# Reading a nanobody interface with a DUF2624 domain-containing protein

The target is a DUF2624 domain-containing protein, and the binder is a nanobody with three binding loops, CDR1, CDR2 and CDR3.

Target sequence: MILIQKIVLQRLNQITANDLLRYAKQYGVSLTSNQAAEVAKLMNGKNVNIFNDAERSRLLKQVEAITSKQTAQTVNDLFNQFTS

Starting nanobody: QLQLVETGGGLVKPGGSLRLSCVVSGFIYEAGWMAWVRQAPGKELEWVSDINAFAGLTYYADSVKGRFTISTDNAKNTLYLQMSSLKPEDTAVYYCARRLVRSGDARYYWGQGTQVTVSS

Predicted complex (target, then binder):
């Protein structure tokens, strides 16, 4: 695992509902406070490895269930920014 | 609308200082790398500095190490380049730049640039 990937995973492991609301606003994505809290629970403290395809896919499916297909696609695009 | 707008350039004497600003809209700038690049008259583009604000990583070209500092203000979606101990060789148009990946396709976005002139 390369250094930047480790750092990104550490930062994602600490992500909060407020972080998610700020990102949603910047991307023009509809996200309620309850949805942000539920999505943050999937990640905060869970050590999800978005650089592992199976873990990333499972996370995105869970995000879609809480929010929408469009929101999950936006989250996927954000993950691609981290991997660039 | 994806926009990057540089400001803060000007004329300064050798040894002087300037702070460049780049206001970013239309994407989350800290989610990837942001960069400063410059182009001196008649020369190729030269990479100056990179930052990944999410990861807290910064890098500098050898020609500017110790003199330039890249930073961000996430609340203002603004990228900065603090330049000090300026030399005539630093004279250039300075651009902020971003690589964006959407649906697997990578694209580069650039501002219009801001002129820095270091002269006696």
């Amino acid at each position: 695992m390369i250094l930047i990937q480790k750092i990104v995973l550490q930062r994602l492991n600490q992500i909060t509902a407020n972080d998610l609301l700020r990102y949603a606003k910047q991307y023009g994505v509809s996200l309620t406070s309850n949805q942000a809290a539920e999505v943050a629970k999937l990640m905060n403290g869970k050590n999800v490895n978005i650089f592992n395809d199976a873990e990333r896919s499972r996370l995105l499916k869970q995000v879609e269930a809480i929010t929408s297909k469009q929101t999950a696609q936006t989250v996927n695009d954000l993950f691609n920014q981290f991997t660039s | 609308q994806l926009q990057l707008v540089e400001t803060g350039g000007g004329l300064v004497k050798p040894g002087g200082s300037l702070r460049l600003s780049c206001v970013v809209s239309g994407f989350i700038y800290e989610a990837g790398w942001m960069a400063w690049v410059r182009q001196a008259p008649g020369k190729e583009l030269e990479w100056v500095s990179d930052i990944n604000a999410f990861a807290g990583l910064t890098y500098y070209a050898d020609s500017v190490k110790g003199r330039f500092t890249i930073s961000t203000d996430n609340a203002k979606n603004t990228l900065y380049l603090q330049m000090s101990s300026l030399k005539p060789e630093d004279t250039a148009v300075y651009y902020c730049a971003r690589r964006l990946v959407r649906s697997g396709d990578a694209r580069y976005y650039w501002g219009q640039g801001t002129q820095v002139t270091v002269s006696s």

The target site is mostly helical. It combines hydrophobic residues such as I4, L78 and F82 with R11, R22, Y23, Q81 and the terminal S84. Numbering runs sequentially along each chain, without an antibody scheme.

All structures here are computed, so every binding effect is a prediction rather than a measurement. Each trial makes a substitution in the incumbent, the best design so far. Initially that is the starting nanobody, which has no reliable placement on the target.

## CDR1 and CDR3

Trial 1 makes A31V in CDR1, and the complex is predicted to hold about as tightly as the incumbent's. V31 rests against target L78, Q81 and F82, but these contacts bring no clear advantage, and the starting design stays.

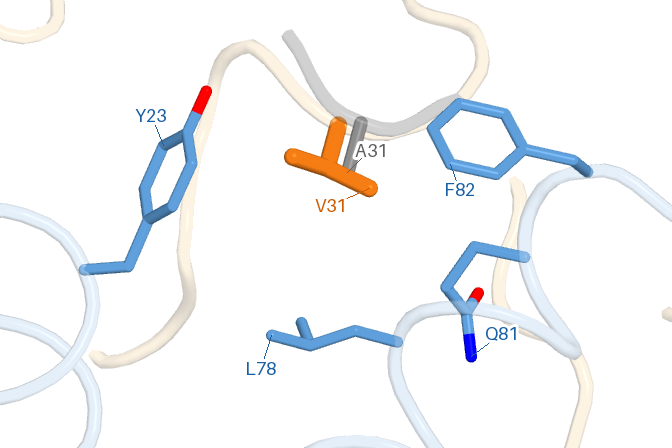
A31V, with the old side chain gray, the new one orange and target Y23, L78, Q81 and F82 blue. Each close-up shows one of several predicted models, with close polar atoms joined by dashes; the description keeps to bonds found in a majority of the models.

In trial 2, R99S in CDR3 likely loses to the incumbent on predicted binding. A long, positive side chain becomes short and neutral. Neither design settles convincingly on the target, so contacts cannot explain the loss.

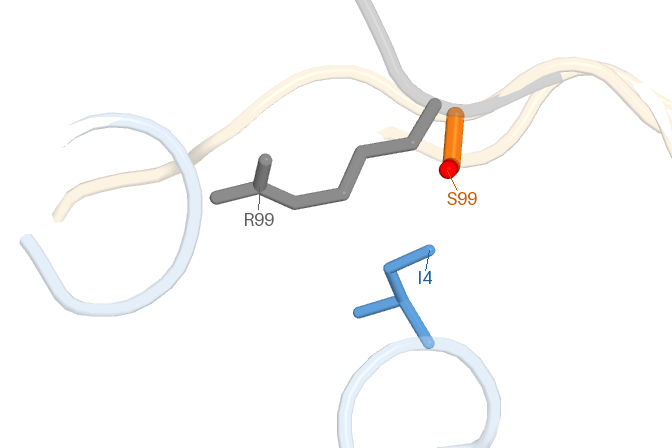
R99S near target I4, with the old binder laid onto the new pose.

The short version for trial 3, Y29A in CDR1: far better predicted binding, and a new incumbent. The nanobody now takes a defined position, although A29 makes no lasting target contact. Perhaps the bulky tyrosine obstructs docking or favors an unsuitable loop shape.

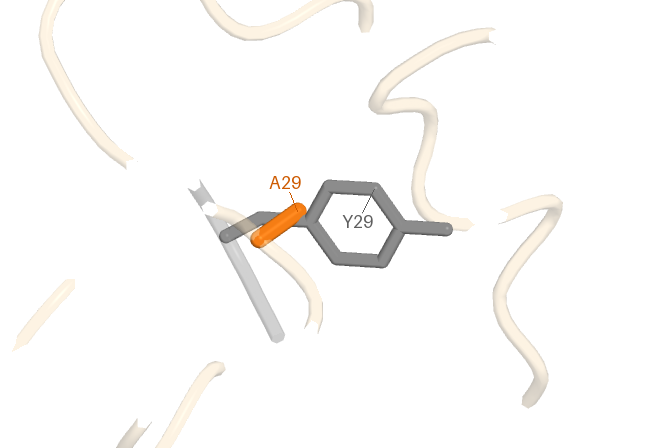
Y29A, with no target residue close enough to draw.

## CDR2 and the middle of CDR1

Trial 4's A55V variant shows greatly reduced predicted binding. In CDR2, A55 touches target I4, whereas valine meets I7 and V8. Binder V101 gains a backbone hydrogen bond to target Q81, but binder I28 and A31 lose their contacts with it. The added bulk may push CDR1 out of position.

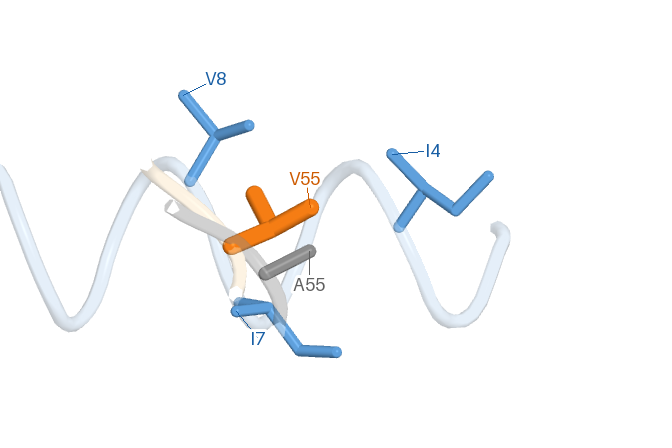
A55V beside target I4, I7 and V8.

Trial 5 makes E30N in CDR1, and the modelled complex binds far less tightly. E30 forms salt bridges with target R11 and R22, and both hydrogen-bonds to and lies against Y23. With the shorter, neutral asparagine, the nanobody's placement becomes uncertain, suggesting that glutamate anchors it.

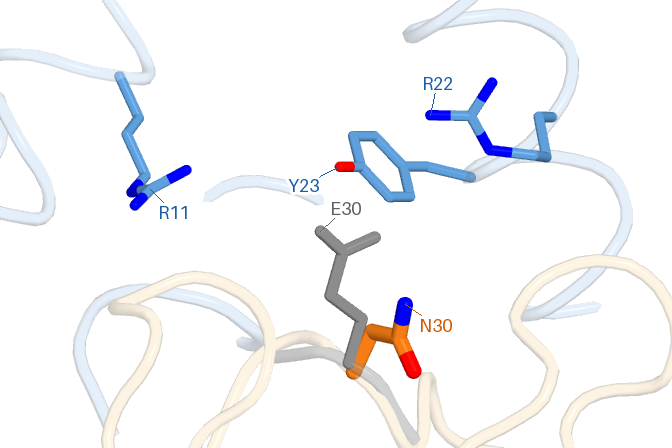
E30N beside target R11, R22 and Y23.

Against the incumbent, trial 6's L57N is expected to lose heavily on binding. L57 in CDR2 leans on target I4, while the variant has no dependable bound arrangement. Asparagine is similar in size, but its polar amide is probably a poor partner for isoleucine.

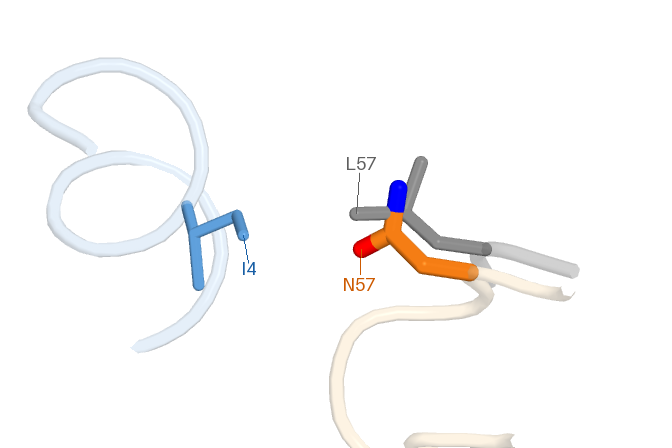
L57N beside target I4.

For trial 7, A31Y, the prediction is far worse binding. A31 sits against target Q81 and F82, and with tyrosine the docking is no longer well defined. A large, rigid ring plausibly needs more room than this spot offers.

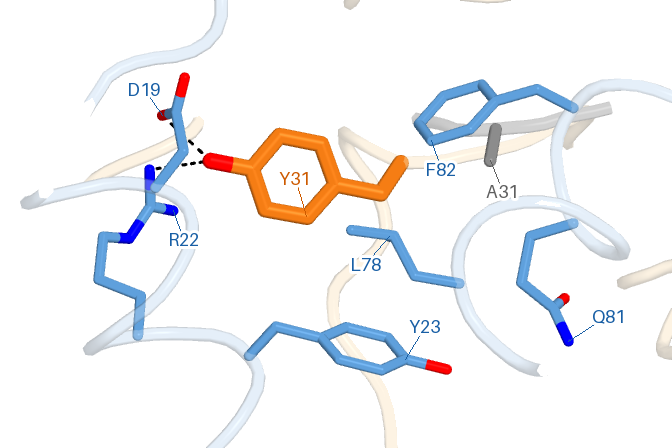
A31Y among target D19, R22, Y23, L78, Q81 and F82.

Trial 8 applies A31V alongside Y29A, and the variant shows improved predicted binding. Valine keeps alanine's contacts with target Q81 and F82 and adds Y23 and L78, apparently filling a hydrophobic recess. Binder W33 gains packing and a backbone-to-backbone hydrogen bond with target S84. Binder I28 trades target Q81 for Q26, and binder R98 loses its bond to the Q81 backbone.

This becomes the incumbent. The same substitution only ties in trial 1, so its value depends on what occupies position 29.

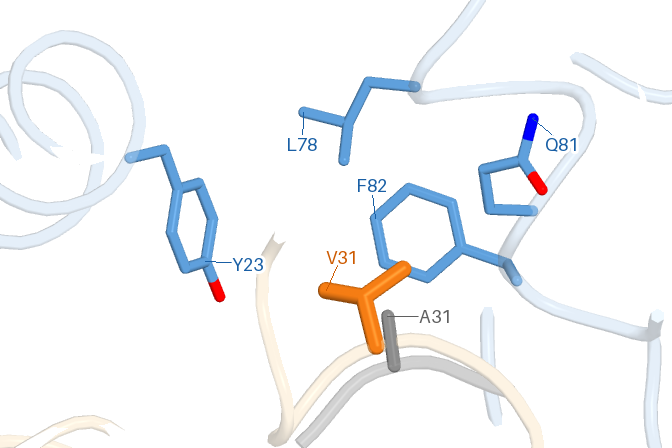
A31V among target Y23, L78, Q81 and F82.

With A55L in trial 9, the complex is predicted to be far weaker. Alanine only grazes target I4 and I7, while leucine presses against I7 and V8. Binder V31 loses target L78 and Q81, and binder I28 loses target Q26. As with valine at 55, extra bulk in CDR2 seems to cost contacts in CDR1.

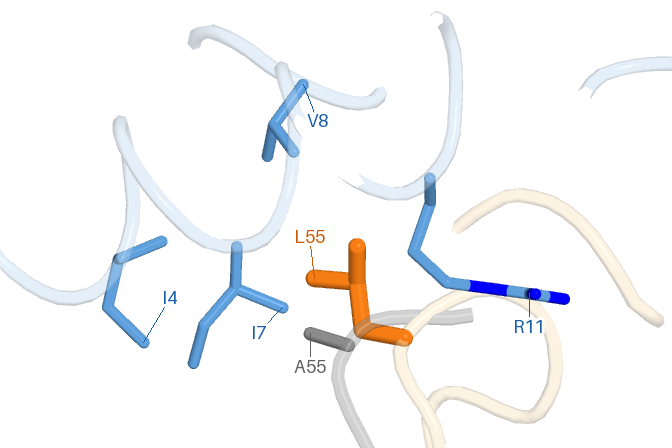
A55L beside target I4, I7, V8 and R11.

In trial 10, E30G likely loses on modelled binding. Glycine gives up the salt bridge to target R22 and the contacts with Y23, and binder R102 loses its salt bridge to target D77. Removing the carboxylate is again a plausible cause.

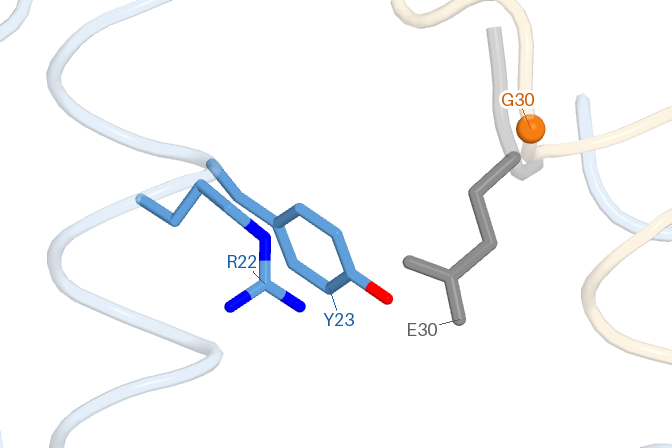
E30G beside target R22 and Y23.

## Around the target's C-terminus

Trial 11's V101L variant shows essentially unchanged predicted binding. This CDR3 position hydrogen-bonds to target Q81 through its backbone, which either residue can supply. Leucine adds contact with target S84, while binder I28 loses target Q26. The changes may offset each other, and the incumbent keeps valine.

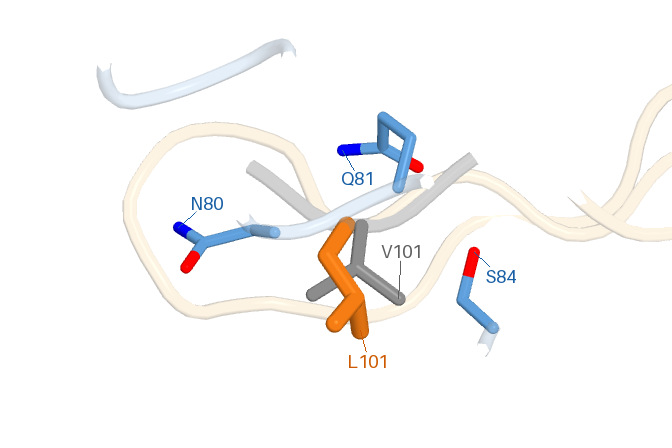
V101L beside target N80, Q81 and S84.

Trial 12 makes N52T in CDR2, giving a far weaker predicted complex. N52 hydrogen-bonds to the backbone of target F82, whereas the variant cannot be placed reliably. Threonine is also polar, but its shorter, branched side chain may not reach that partner.

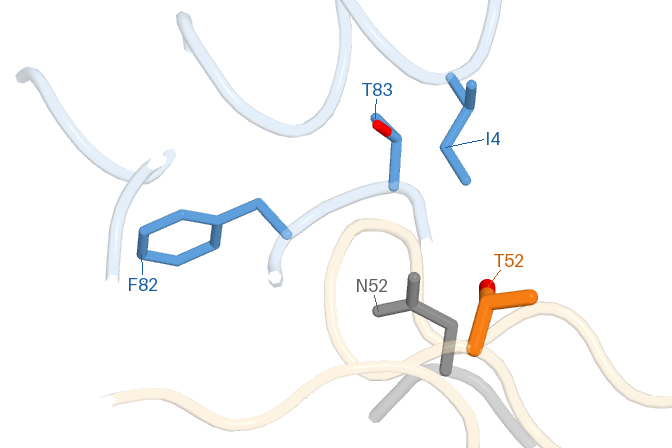
N52T near target I4, F82 and T83, with the variant laid onto the earlier design's pose.

Against the incumbent, trial 13's V31W is predicted to lose by a wide margin. Valine touches target Y23, L78, Q81 and F82. Tryptophan drops Q81, adds L12 and F79, and hydrogen-bonds to Y23. However, binder W33 loses its hold on target S84, and binder N52 its bond to target F82. The ring seems to gain local contacts at its neighbors' expense.

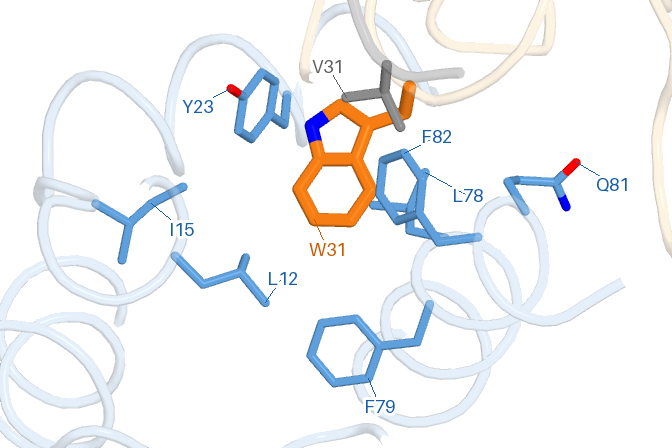
V31W among target L12, I15, Y23, L78, F79, Q81 and F82.

The short version for trial 14, G32E in CDR1: far worse predicted binding. Glycine just brushes target Q81, F82 and S84. Glutamate hydrogen-bonds to target Y27, and the nanobody shifts. Binder F27, A29 and W33 gain contacts, but binder I28 comes away from target Y23, Q26 and Y27. The original fit may leave no room for this side chain.

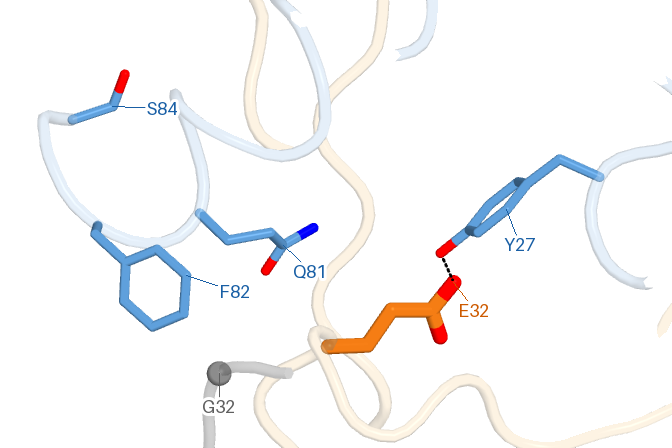
G32E beside target Y27, Q81, F82 and S84.

Trial 15's G32R variant shows sharply reduced predicted binding. Arginine hydrogen-bonds to target S84, but the nanobody moves and W33 loses its backbone bond to that residue. Binder I28 and V31 also leave target Q26 and L78, respectively. Since opposite charges fare alike, size or glycine's backbone flexibility probably matters more than charge.

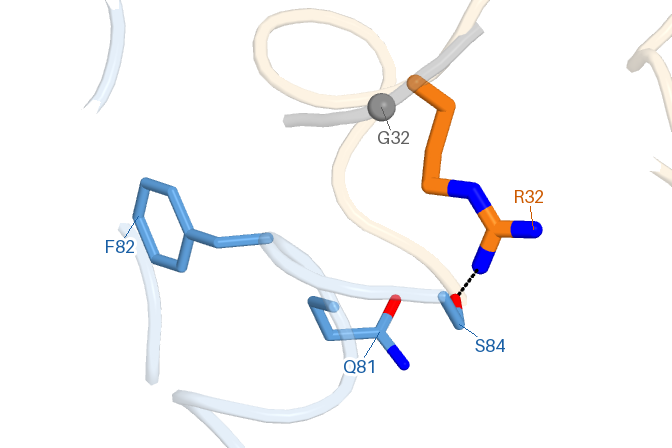
G32R beside target Q81, F82 and S84.

With W33M in trial 16, the modelled complex holds far less tightly. This CDR1 tryptophan spans target I4 and S84 and bonds to the S84 backbone, while methionine merely skims Q81 and S84. Binder A55 and R99 gain contacts as binder N77, L100 and R102 lose theirs. A flexible chain apparently cannot replace the broad ring.

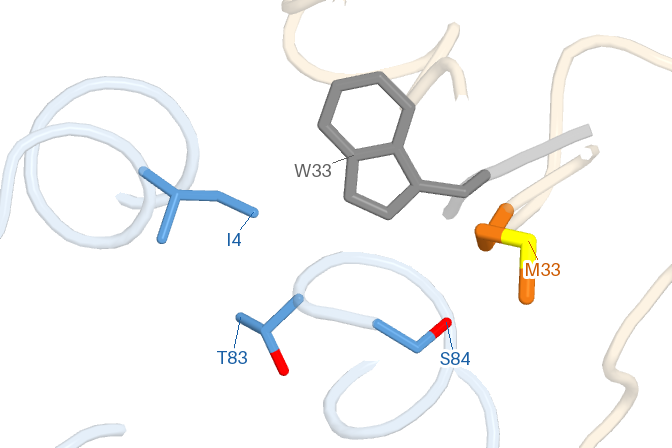
W33M beside target I4, T83 and S84.

## Facing target Y23 and Q81

In trial 17, E30Q is expected to lose heavily on binding. Glutamine has glutamate's length without its charge. It forfeits the salt bridge to target R22 and the hydrogen bond to Y23, making only glancing contact with Y23 and Q26. Binder N77 also leaves target Q26. All three replacements point to a need for negative charge, though the contacts do not clearly explain glycine's smaller penalty.

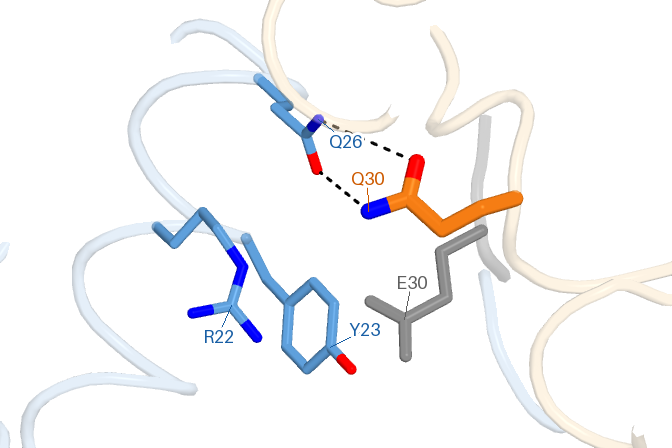
E30Q beside target R22, Y23 and Q26.

For trial 18, L100S in CDR3, the prediction is better binding, and the substitution is kept. Leucine lies against target Q81, whereas serine has no persistent target contact, and binder R102 loses its salt bridge to target D77. These losses do not explain the gain, though a small polar residue might suit the loop better.

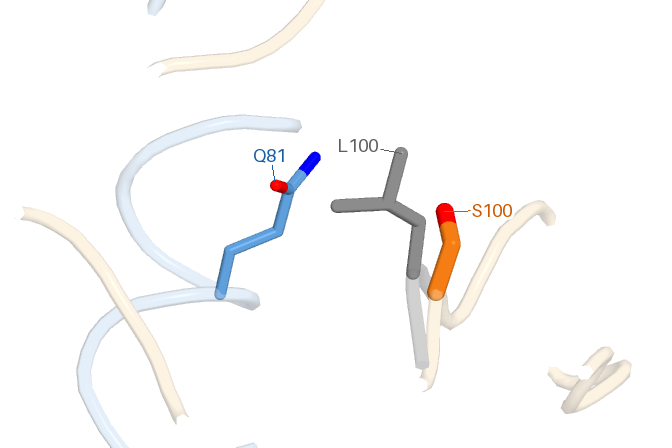
L100S beside target Q81.

## The whole interface

The best design carries Y29A, A31V and L100S. Its interface is confidently modelled, and its predicted binding is far better than the start's.

Final nanobody: QLQLVETGGGLVKPGGSLRLSCVVSGFIAEVGWMAWVRQAPGKELEWVSDINAFAGLTYYADSVKGRFTISTDNAKNTLYLQMSSLKPEDTAVYYCARRSVRSGDARYYWGQGTQVTVSS

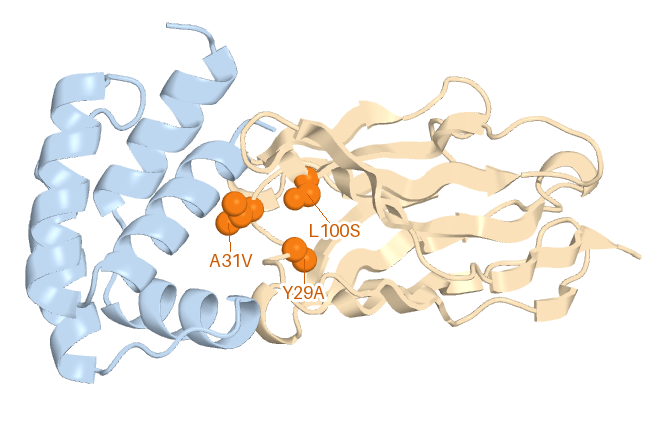
The final complex, with the target pale blue, the binder pale orange and side chains that differ from the start as orange spheres.

The predictions favor an interface carried by CDR1 and CDR2. In CDR1, hydrophobic F27 and I28 cover the patch around target Y27, while negatively charged E30 engages target R11, R22 and Y23. A moderate hydrophobic side chain, valine, suits position 31, followed by glycine at 32 and tryptophan at 33 against target I4 and S84.

In CDR2, they favor asparagine at 52 for the target F82 backbone, with small A55 and hydrophobic L57 against target I4. Binder F54 nestles among target V8, R11, L12 and F82. Framework N74 and N77 add contacts around target Q26, and binder R98 hydrogen-bonds to target Q81. These four positions, like 27 and 28, are untested by substitution.

Alanine at 29 and serine at 100 are preferred even without steady contacts. The predictions argue against neutralizing 30, putting large rings at 31, adding bulk at 32 or 55, or making 57 polar. Above all, they discourage gaining a local contact by displacing those around it.